Supplementary Note: Serial substitutions in a nanobody directed at a Bacillota peptidase

The target is a peptidase from Bacillota, and the chain shown may be one domain of it.

Target sequence: MKPLSSWIRVAEKKRRFSDKFGYNPTAPREIIFGPQEQSDYYENLLDKSLSENFDYLEIEYGWNADQIRERIEKEKYIFYDC

Starting nanobody sequence, numbered sequentially along the chain: QVQLQESGGGLVQAGDSLRLSCAASGRTDSIKLMGWFRQAPGKEREFVAASSRRSRYADSVKGRFTISRNNAKNTVYLQMNSLKPEDTAVYYCVAISRLNVPSLLSPDAYDYWGQGTQVTVSS

In silico complex, binder last:
Amino acid sequence: MKPLSSWIRVAEKKRRFSDKFGYNPTAPREIIFGPQEQSDYYENLLDKSLSENFDYLEIEYGWNADQIRERIEKEKYIFYDC
Amino acid sequence: QVQLQESGGGLVQAGDSLRLSCAASGRTDSIKLMGWFRQAPGKEREFVAASSRRSRYADSVKGRFTISRNNAKNTVYLQMNSLKPEDTAVYYCVAISRLNVPSLLSPDAYDYWGQGTQVTVSS
């Protein structure tokens, strides 16, 4: 998984993404804690989105504000069910 | 396994409007993105517009062209207003059905292409 110092860099890209596209592109646990190639791919999509002014997260992952909100709620529910 | 069919091209005068349509058929449930490219004589194919929640436009057409999509009919439209002679080109409907594509502004990102419809804008 990606080191913590790299996630500080990613946080700045997420803020810029949010300003440009209107939602916080919160990464799911599978990306945060998974293989580094997954988190590197996620960061690459942030970079492409910012440089090309086009939401690659919507295209590649199907994300929008509502779907991210639903995922976050589902992840909280899984913890409470355990 | 997706087929794209354009319609609506033609000859118009500068300042006129024109509306292009593109109907998708086949495995349309696999389509992630639909859009338009164009190719003027002697030039490379260039990105025009892509339909998404926040549609993307080439700078040269921003404010004049509008892309829209009817998901129920798997059809994308390109409304072209204030046409200029430099808009003269063959317009291609394009679609992506796969993930991990290169730049969406590059022709290489697109799996499916229509045969093209000619738009000619005279001065």

Every structure and every effect described here is computed, not measured: a plausible prediction from a structural model that no experiment has checked.

Trial 1 is R56Y, in the second complementarity-determining loop (CDR2) of the nanobody. What Arg56 does at the interface cannot be said, because the model finds no reliable placement for the starting design. With the substitution, predicted binding is much stronger, and Tyr56 enters the running best. The new side chain packs against the target's Asn53 and Phe54 and hydrogen-bonds to the backbone of the target's Asp55. A likely reason is that tyrosine pairs an aromatic ring, suited to Phe54, with a polar hydroxyl group.

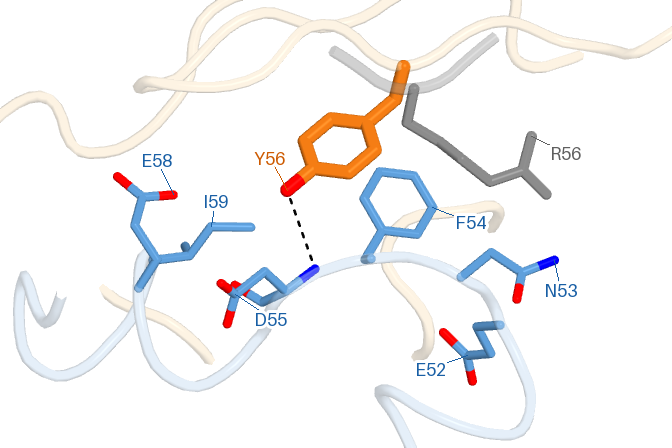
Close-up of R56Y, with the old side chain in gray, the new one in orange and target residues including Asn53, Phe54 and Asp55 in blue. In every panel, a dashed line is a polar contact in that particular model; the description keeps to bonds found in a majority of the models.

Trial 2 is L104Y, in CDR3. Leu104 packs on the target's Phe54 and Tyr56, and its backbone hydrogen-bonds to that same Tyr56. The new design ranks higher than the running best and replaces it. Tyr104 keeps all of these contacts, so they do not explain the gain; an aromatic ring may simply suit the two aromatic target residues better than leucine does. Elsewhere, the binder's Leu33 now packs on Phe54 and its Leu99 on the target's Leu45 and Ile59, while Phe47 and Leu105 lose their packing on Phe54 and Arg54 loses a salt bridge with Asp55.

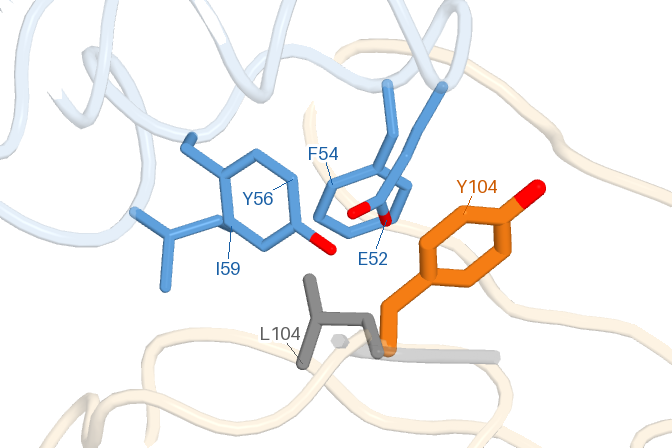
Close-up of L104Y, with the target's Glu52, Phe54, Tyr56 and Ile59 drawn.

Trial 3 is Y104N, at the same CDR3 position. The residue being replaced packs on the target's Phe54 and Tyr56 and holds the backbone hydrogen bond to Tyr56. By the model, the asparagine variant is far less likely to bind, and the running best keeps Tyr104. No trustworthy pose emerges, so there are no new contacts to read. The loss may reflect the exchange of a large aromatic side chain for a small polar one beside two aromatic residues.

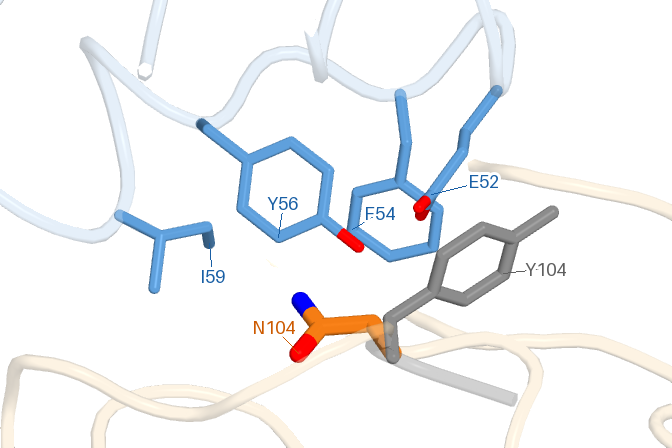
Close-up of Y104N, with the target's Glu52, Phe54, Tyr56 and Ile59 drawn.

Trial 4 is Y56W, in CDR2. In the running best, Tyr56 packs on the target's Phe54 and its side chain hydrogen-bonds to the backbone of Asp55. Predicted binding is essentially unchanged, and Tyr56 stays. Trp56 gives up the hydrogen bond but packs on the target's Phe21, Phe54 and Asp55; its larger aromatic surface plausibly makes up for the lost polar contact. Elsewhere, the binder's Lys32 gains a salt bridge with the target's Glu60, and the backbone of Pro102 a hydrogen bond to Lys48.

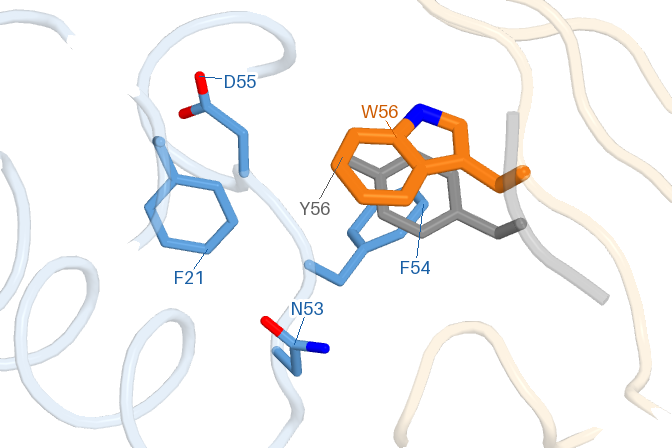
Close-up of Y56W, with the target's Phe21, Asn53, Phe54 and Asp55 drawn.

Trial 5 is Y56Q, which again replaces the tyrosine that packs on Phe54 and hydrogen-bonds to the backbone of Asp55. This variant is predicted to bind much worse, and it is not carried forward. Yet Gln56 keeps the hydrogen bond and still packs on Phe54 and Asp55, which suggests that the bond alone is not enough and that the missing aromatic ring matters. Other changes may contribute: Lys32 loses its hydrogen bond to the backbone of the target's Glu60, and Leu99 loses its packing on the target's Leu45 and Tyr56, while the backbone of Asn100 gains a hydrogen bond to Glu60.

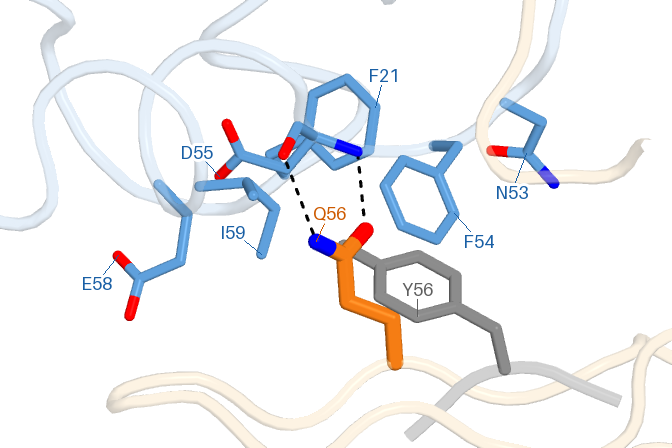
Close-up of Y56Q, with target residues including Phe21, Asn53, Phe54 and Asp55 drawn.

Trial 6 is Y104G, which removes the side chain that packs on the target's Phe54 and Tyr56. The variant ranks lower, and Tyr104 remains in the running best. Gly104 retains the backbone hydrogen bond to Tyr56, but all side-chain packing at this position is gone, which is the probable cause. The binder's Leu105 picks up a contact with Phe54, and Leu99 drops its contact with Leu45.

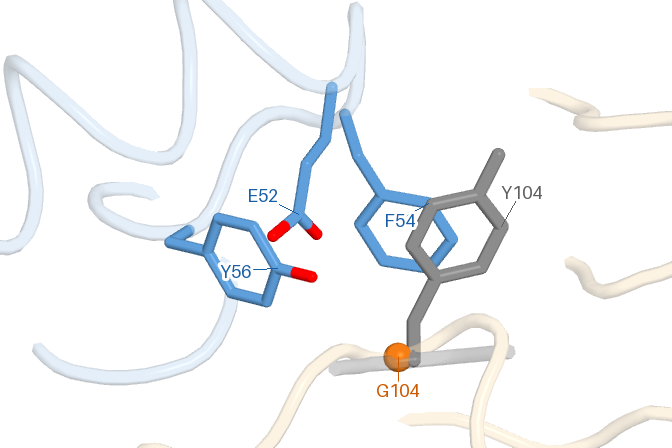
Close-up of Y104G, with the target's Glu52, Phe54 and Tyr56 drawn.

Trial 7 is P102G, in CDR3. Pro102 makes only marginal contact with the target's Lys48 and Tyr56. The model sees no real difference between the two designs, and proline is kept. The backbone of Gly102 now hydrogen-bonds to Lys48, with no visible benefit. Since the proline side chain contributes little here, its removal probably costs little.

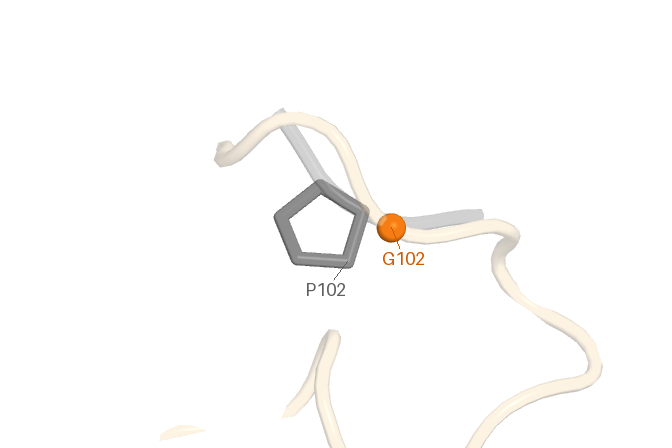
Close-up of P102G, in which no target residue is close enough to be drawn.

Trial 8 is K32R, in CDR1. Lys32 packs on the target's Ile59 and its side chain hydrogen-bonds to the backbone of Glu60. Predicted binding stays level, and lysine is retained. Arg32 still packs on Ile59 and hydrogen-bonds to the backbone of both Ile59 and Glu60, as might be expected when one long, positively charged side chain replaces another. Nearby, the backbone of Asn100 gains a hydrogen bond to Glu60, while Leu99 loses its packing on Leu45, Tyr56 and Ile59 of the target.

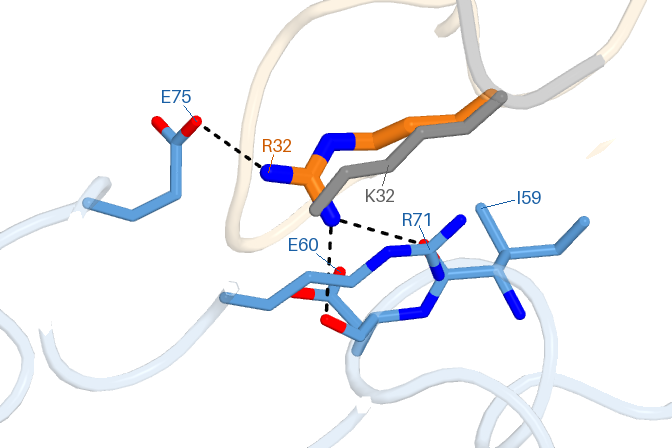
Close-up of K32R, with the old binder laid onto the new pose and the target's Ile59, Glu60, Arg71 and Glu75 drawn.

Trial 9 is Y104I, which returns to the tyrosine that packs on the target's Phe54 and Tyr56. The isoleucine variant ranks far lower, and the running best does not change. Ile104 packs on the same two residues and keeps the backbone hydrogen bond, and the only listed loss is Leu99's contact with Leu45. The contacts therefore do not account for so large a drop, though the absence of an aromatic ring is a reasonable suspect.

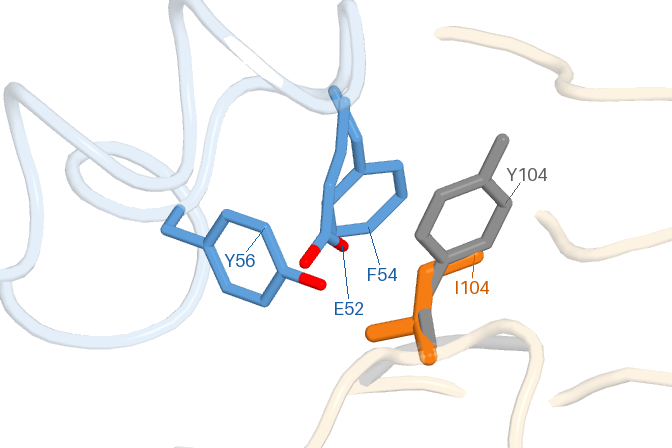
Close-up of Y104I, with the target's Glu52, Phe54 and Tyr56 drawn.

Trial 10 is V101E, in CDR3. The recorded role of Val101 is a hydrogen bond from its backbone to the target's Lys48. Swapping in glutamate leaves the ranking about where it was, and valine stays. The backbone hydrogen bond survives, and no salt bridge appears between Glu101 and Lys48. Because the contact belongs to the backbone, the identity of the side chain may matter little.

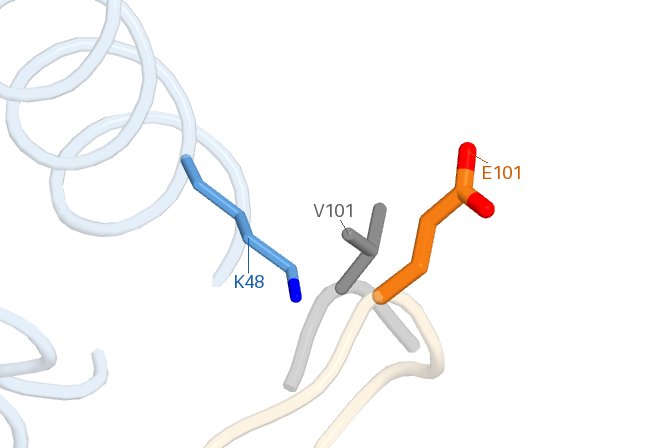
Close-up of V101E, with the target's Lys48 drawn.

Trial 11 is Y56E, which puts an acid where Tyr56 packs on Phe54 and hydrogen-bonds to the backbone of Asp55. By the model, this design is less likely to bind, so Tyr56 is kept. Glu56 still packs on Phe54 but loses the hydrogen bond, and a negative charge is probably unwelcome next to the target's Asp55. Around it, Lys32 loses its hydrogen bond to the backbone of Glu60, Ser52 its hydrogen bond to Glu58, and Leu99 its contact with Leu45. New hydrogen bonds run from Arg54 to the target's Asn53 and from the backbone of Asn100 to Tyr41 and Glu60.

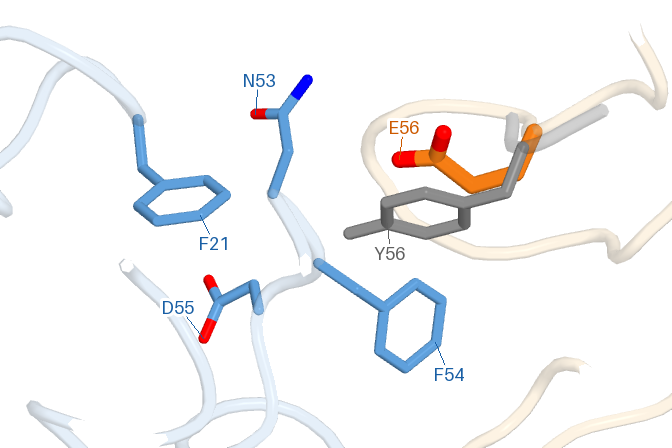
Close-up of Y56E, with the target's Phe21, Asn53, Phe54 and Asp55 drawn.

Trial 12 is P102R, at the CDR3 proline that only grazes the target's Lys48 and Tyr56. The variant is predicted to bind better, and Arg102 joins Tyr56 and Tyr104 in the running best. The backbone of Arg102 hydrogen-bonds to Lys48, as does that of Asn100, and Lys32 forms a salt bridge with Glu60. The arginine side chain itself has no listed contact, so the cause is unclear; added positive charge near a site with several acidic residues may help.

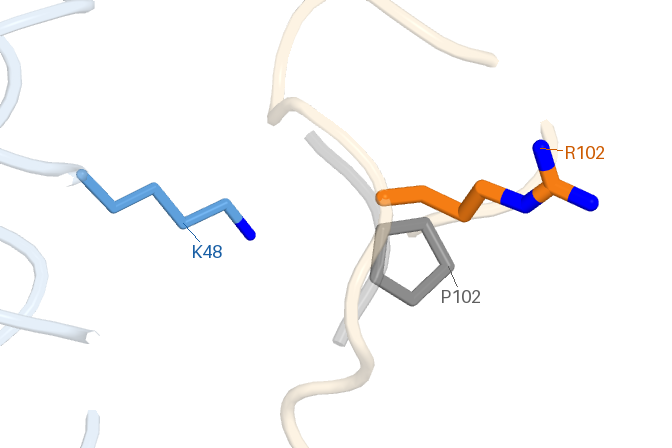
Close-up of P102R, with the target's Lys48 drawn.

Trial 13 is V101G. Val101 again offers its backbone hydrogen bond to the target's Lys48. Predicted strength is much the same, and valine remains. Gly101 has only a faint contact with Lys48, and the backbone hydrogen bonds of Asn100 and Arg102 to Lys48 disappear, along with the Lys32 salt bridge to Glu60. That these losses leave the ranking level suggests that none of them is decisive, and it cautions against crediting them for the gain seen with Arg102.

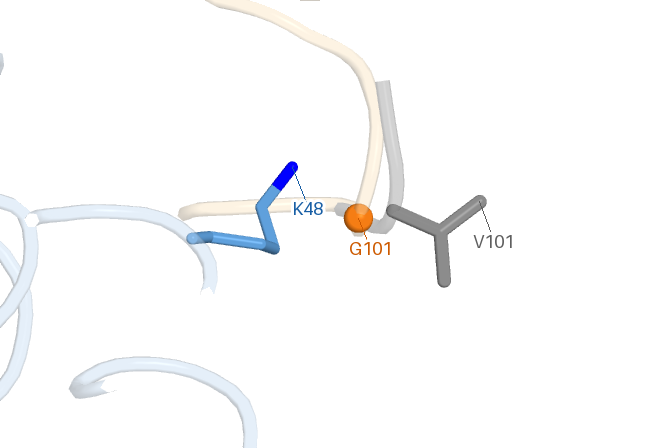
Close-up of V101G, with the target's Lys48 drawn.

Trial 14 is L99A, in CDR3. Leu99 packs on the target's Tyr56, Ile59 and Glu60. The alanine variant ranks lower, and leucine is kept. Ala99 touches only Glu60, so the smaller side chain probably leaves too little non-polar contact. Other shifts blur the picture: the Lys32 salt bridge, the Asn100 hydrogen bond to Lys48 and Tyr104's packing on Tyr56 are lost, while Lys32 gains a hydrogen bond to the backbone of Ile59, Arg53 packs on the target's Asn64 and Val101 on its Tyr41.

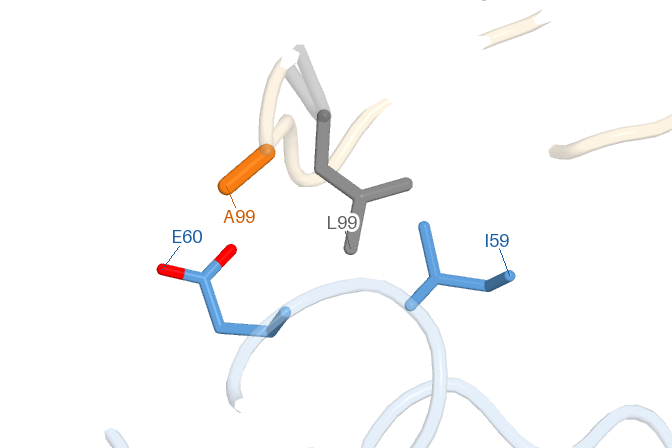
Close-up of L99A, with the old binder laid onto the new pose and the target's Ile59 and Glu60 drawn.

Trial 15 is L33W, in CDR1. Leu33 packs on the target's Phe54 and Ile59. Tryptophan here makes predicted binding much weaker, and the running best stands. Trp33 packs on the same two residues, so the contacts do not reveal the problem; its much greater bulk may be hard to accommodate.

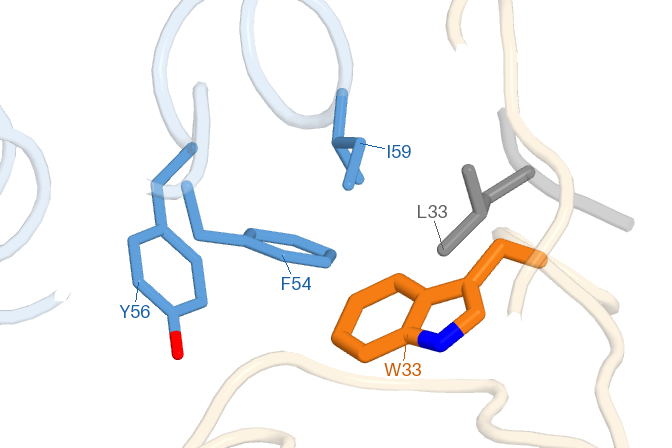
Close-up of L33W, with the target's Phe54, Tyr56 and Ile59 drawn.

Trial 16 is Y104H, at the position where tyrosine packs on the target's Phe54 and Tyr56. The two designs rank about equally, and tyrosine is retained. His104 packs on Phe54 but not on Tyr56; its side chain hydrogen-bonds to the target's Glu52, and its backbone to Glu52 and Tyr56. Histidine is also aromatic, and its polar contact with Glu52 may offset the lost packing.

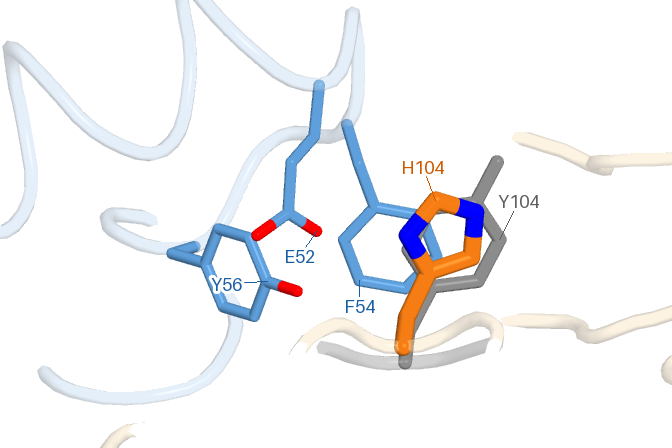
Close-up of Y104H, with the target's Glu52, Phe54 and Tyr56 drawn.

Trial 17 is Y56L, which replaces the tyrosine that packs on Phe54 and hydrogen-bonds to the backbone of Asp55. The leucine variant is predicted to bind worse and is set aside. Leu56 still packs on Phe54 but cannot form the hydrogen bond, and it has no aromatic ring; either lack could contribute. Ser52's hydrogen bond to Glu58 and Asn100's to Lys48 are also lost.

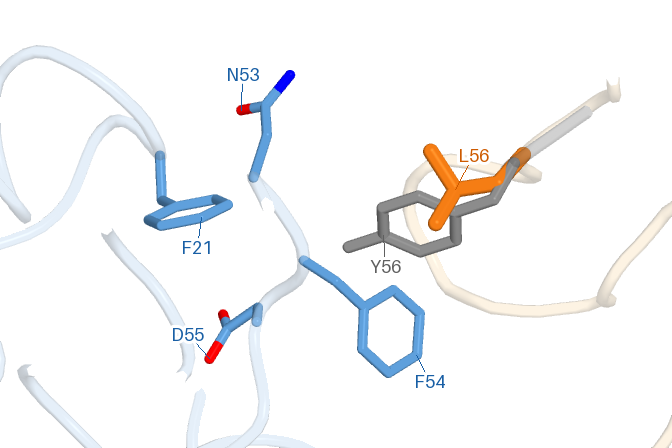
Close-up of Y56L, with the target's Phe21, Asn53, Phe54 and Asp55 drawn.

The best design overall is the one reached in trial 12, which carries R56Y, L104Y and P102R. It ranks far higher than the starting design, and the model is moderately confident in its interface.

Final nanobody sequence: QVQLQESGGGLVQAGDSLRLSCAASGRTDSIKLMGWFRQAPGKEREFVAASSRRSYYADSVKGRFTISRNNAKNTVYLQMNSLKPEDTAVYYCVAISRLNVRSYLSPDAYDYWGQGTQVTVSS

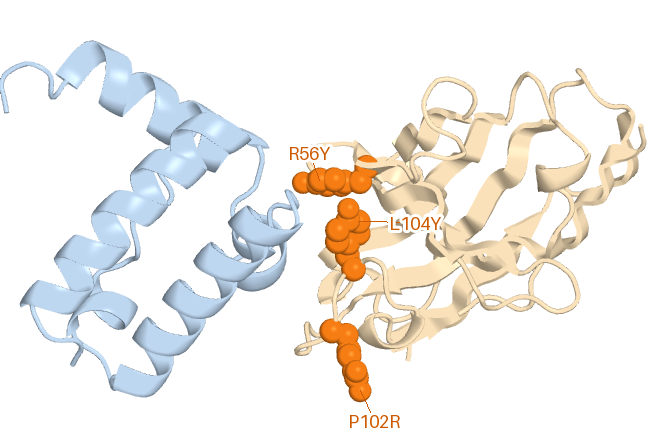
The whole final complex, with the target in pale blue, the binder in pale orange and the side chains that differ from the start shown as orange spheres.

Taken together, the predictions favor a binder that sets aromatic side chains against the target's Phe54. At position 56, tyrosine or tryptophan serves about equally well, while glutamine, glutamate and leucine all rank lower even though each still touches Phe54; a hydrogen bond to the backbone of Asp55 does not rescue glutamine. At position 104, tyrosine or histidine is favored, and leucine, isoleucine, glycine and asparagine fall behind. Position 99 calls for a non-polar side chain larger than alanine, to cover Tyr56 and Ile59, and position 33 for leucine rather than a bulky tryptophan. A long, positively charged residue suits position 32, beside Glu60, although only lysine and arginine are compared. Position 101 tolerates valine, glutamate or glycine. At position 102, arginine is preferred to proline, for reasons the contacts leave open, and glycine brings no gain over proline. What the model advises against is losing the aromatic ring at 56 or 104, placing an acid at 56 near Asp55, trimming Leu99 and enlarging Leu33. It also shows that matching contacts do not guarantee matching predicted strength.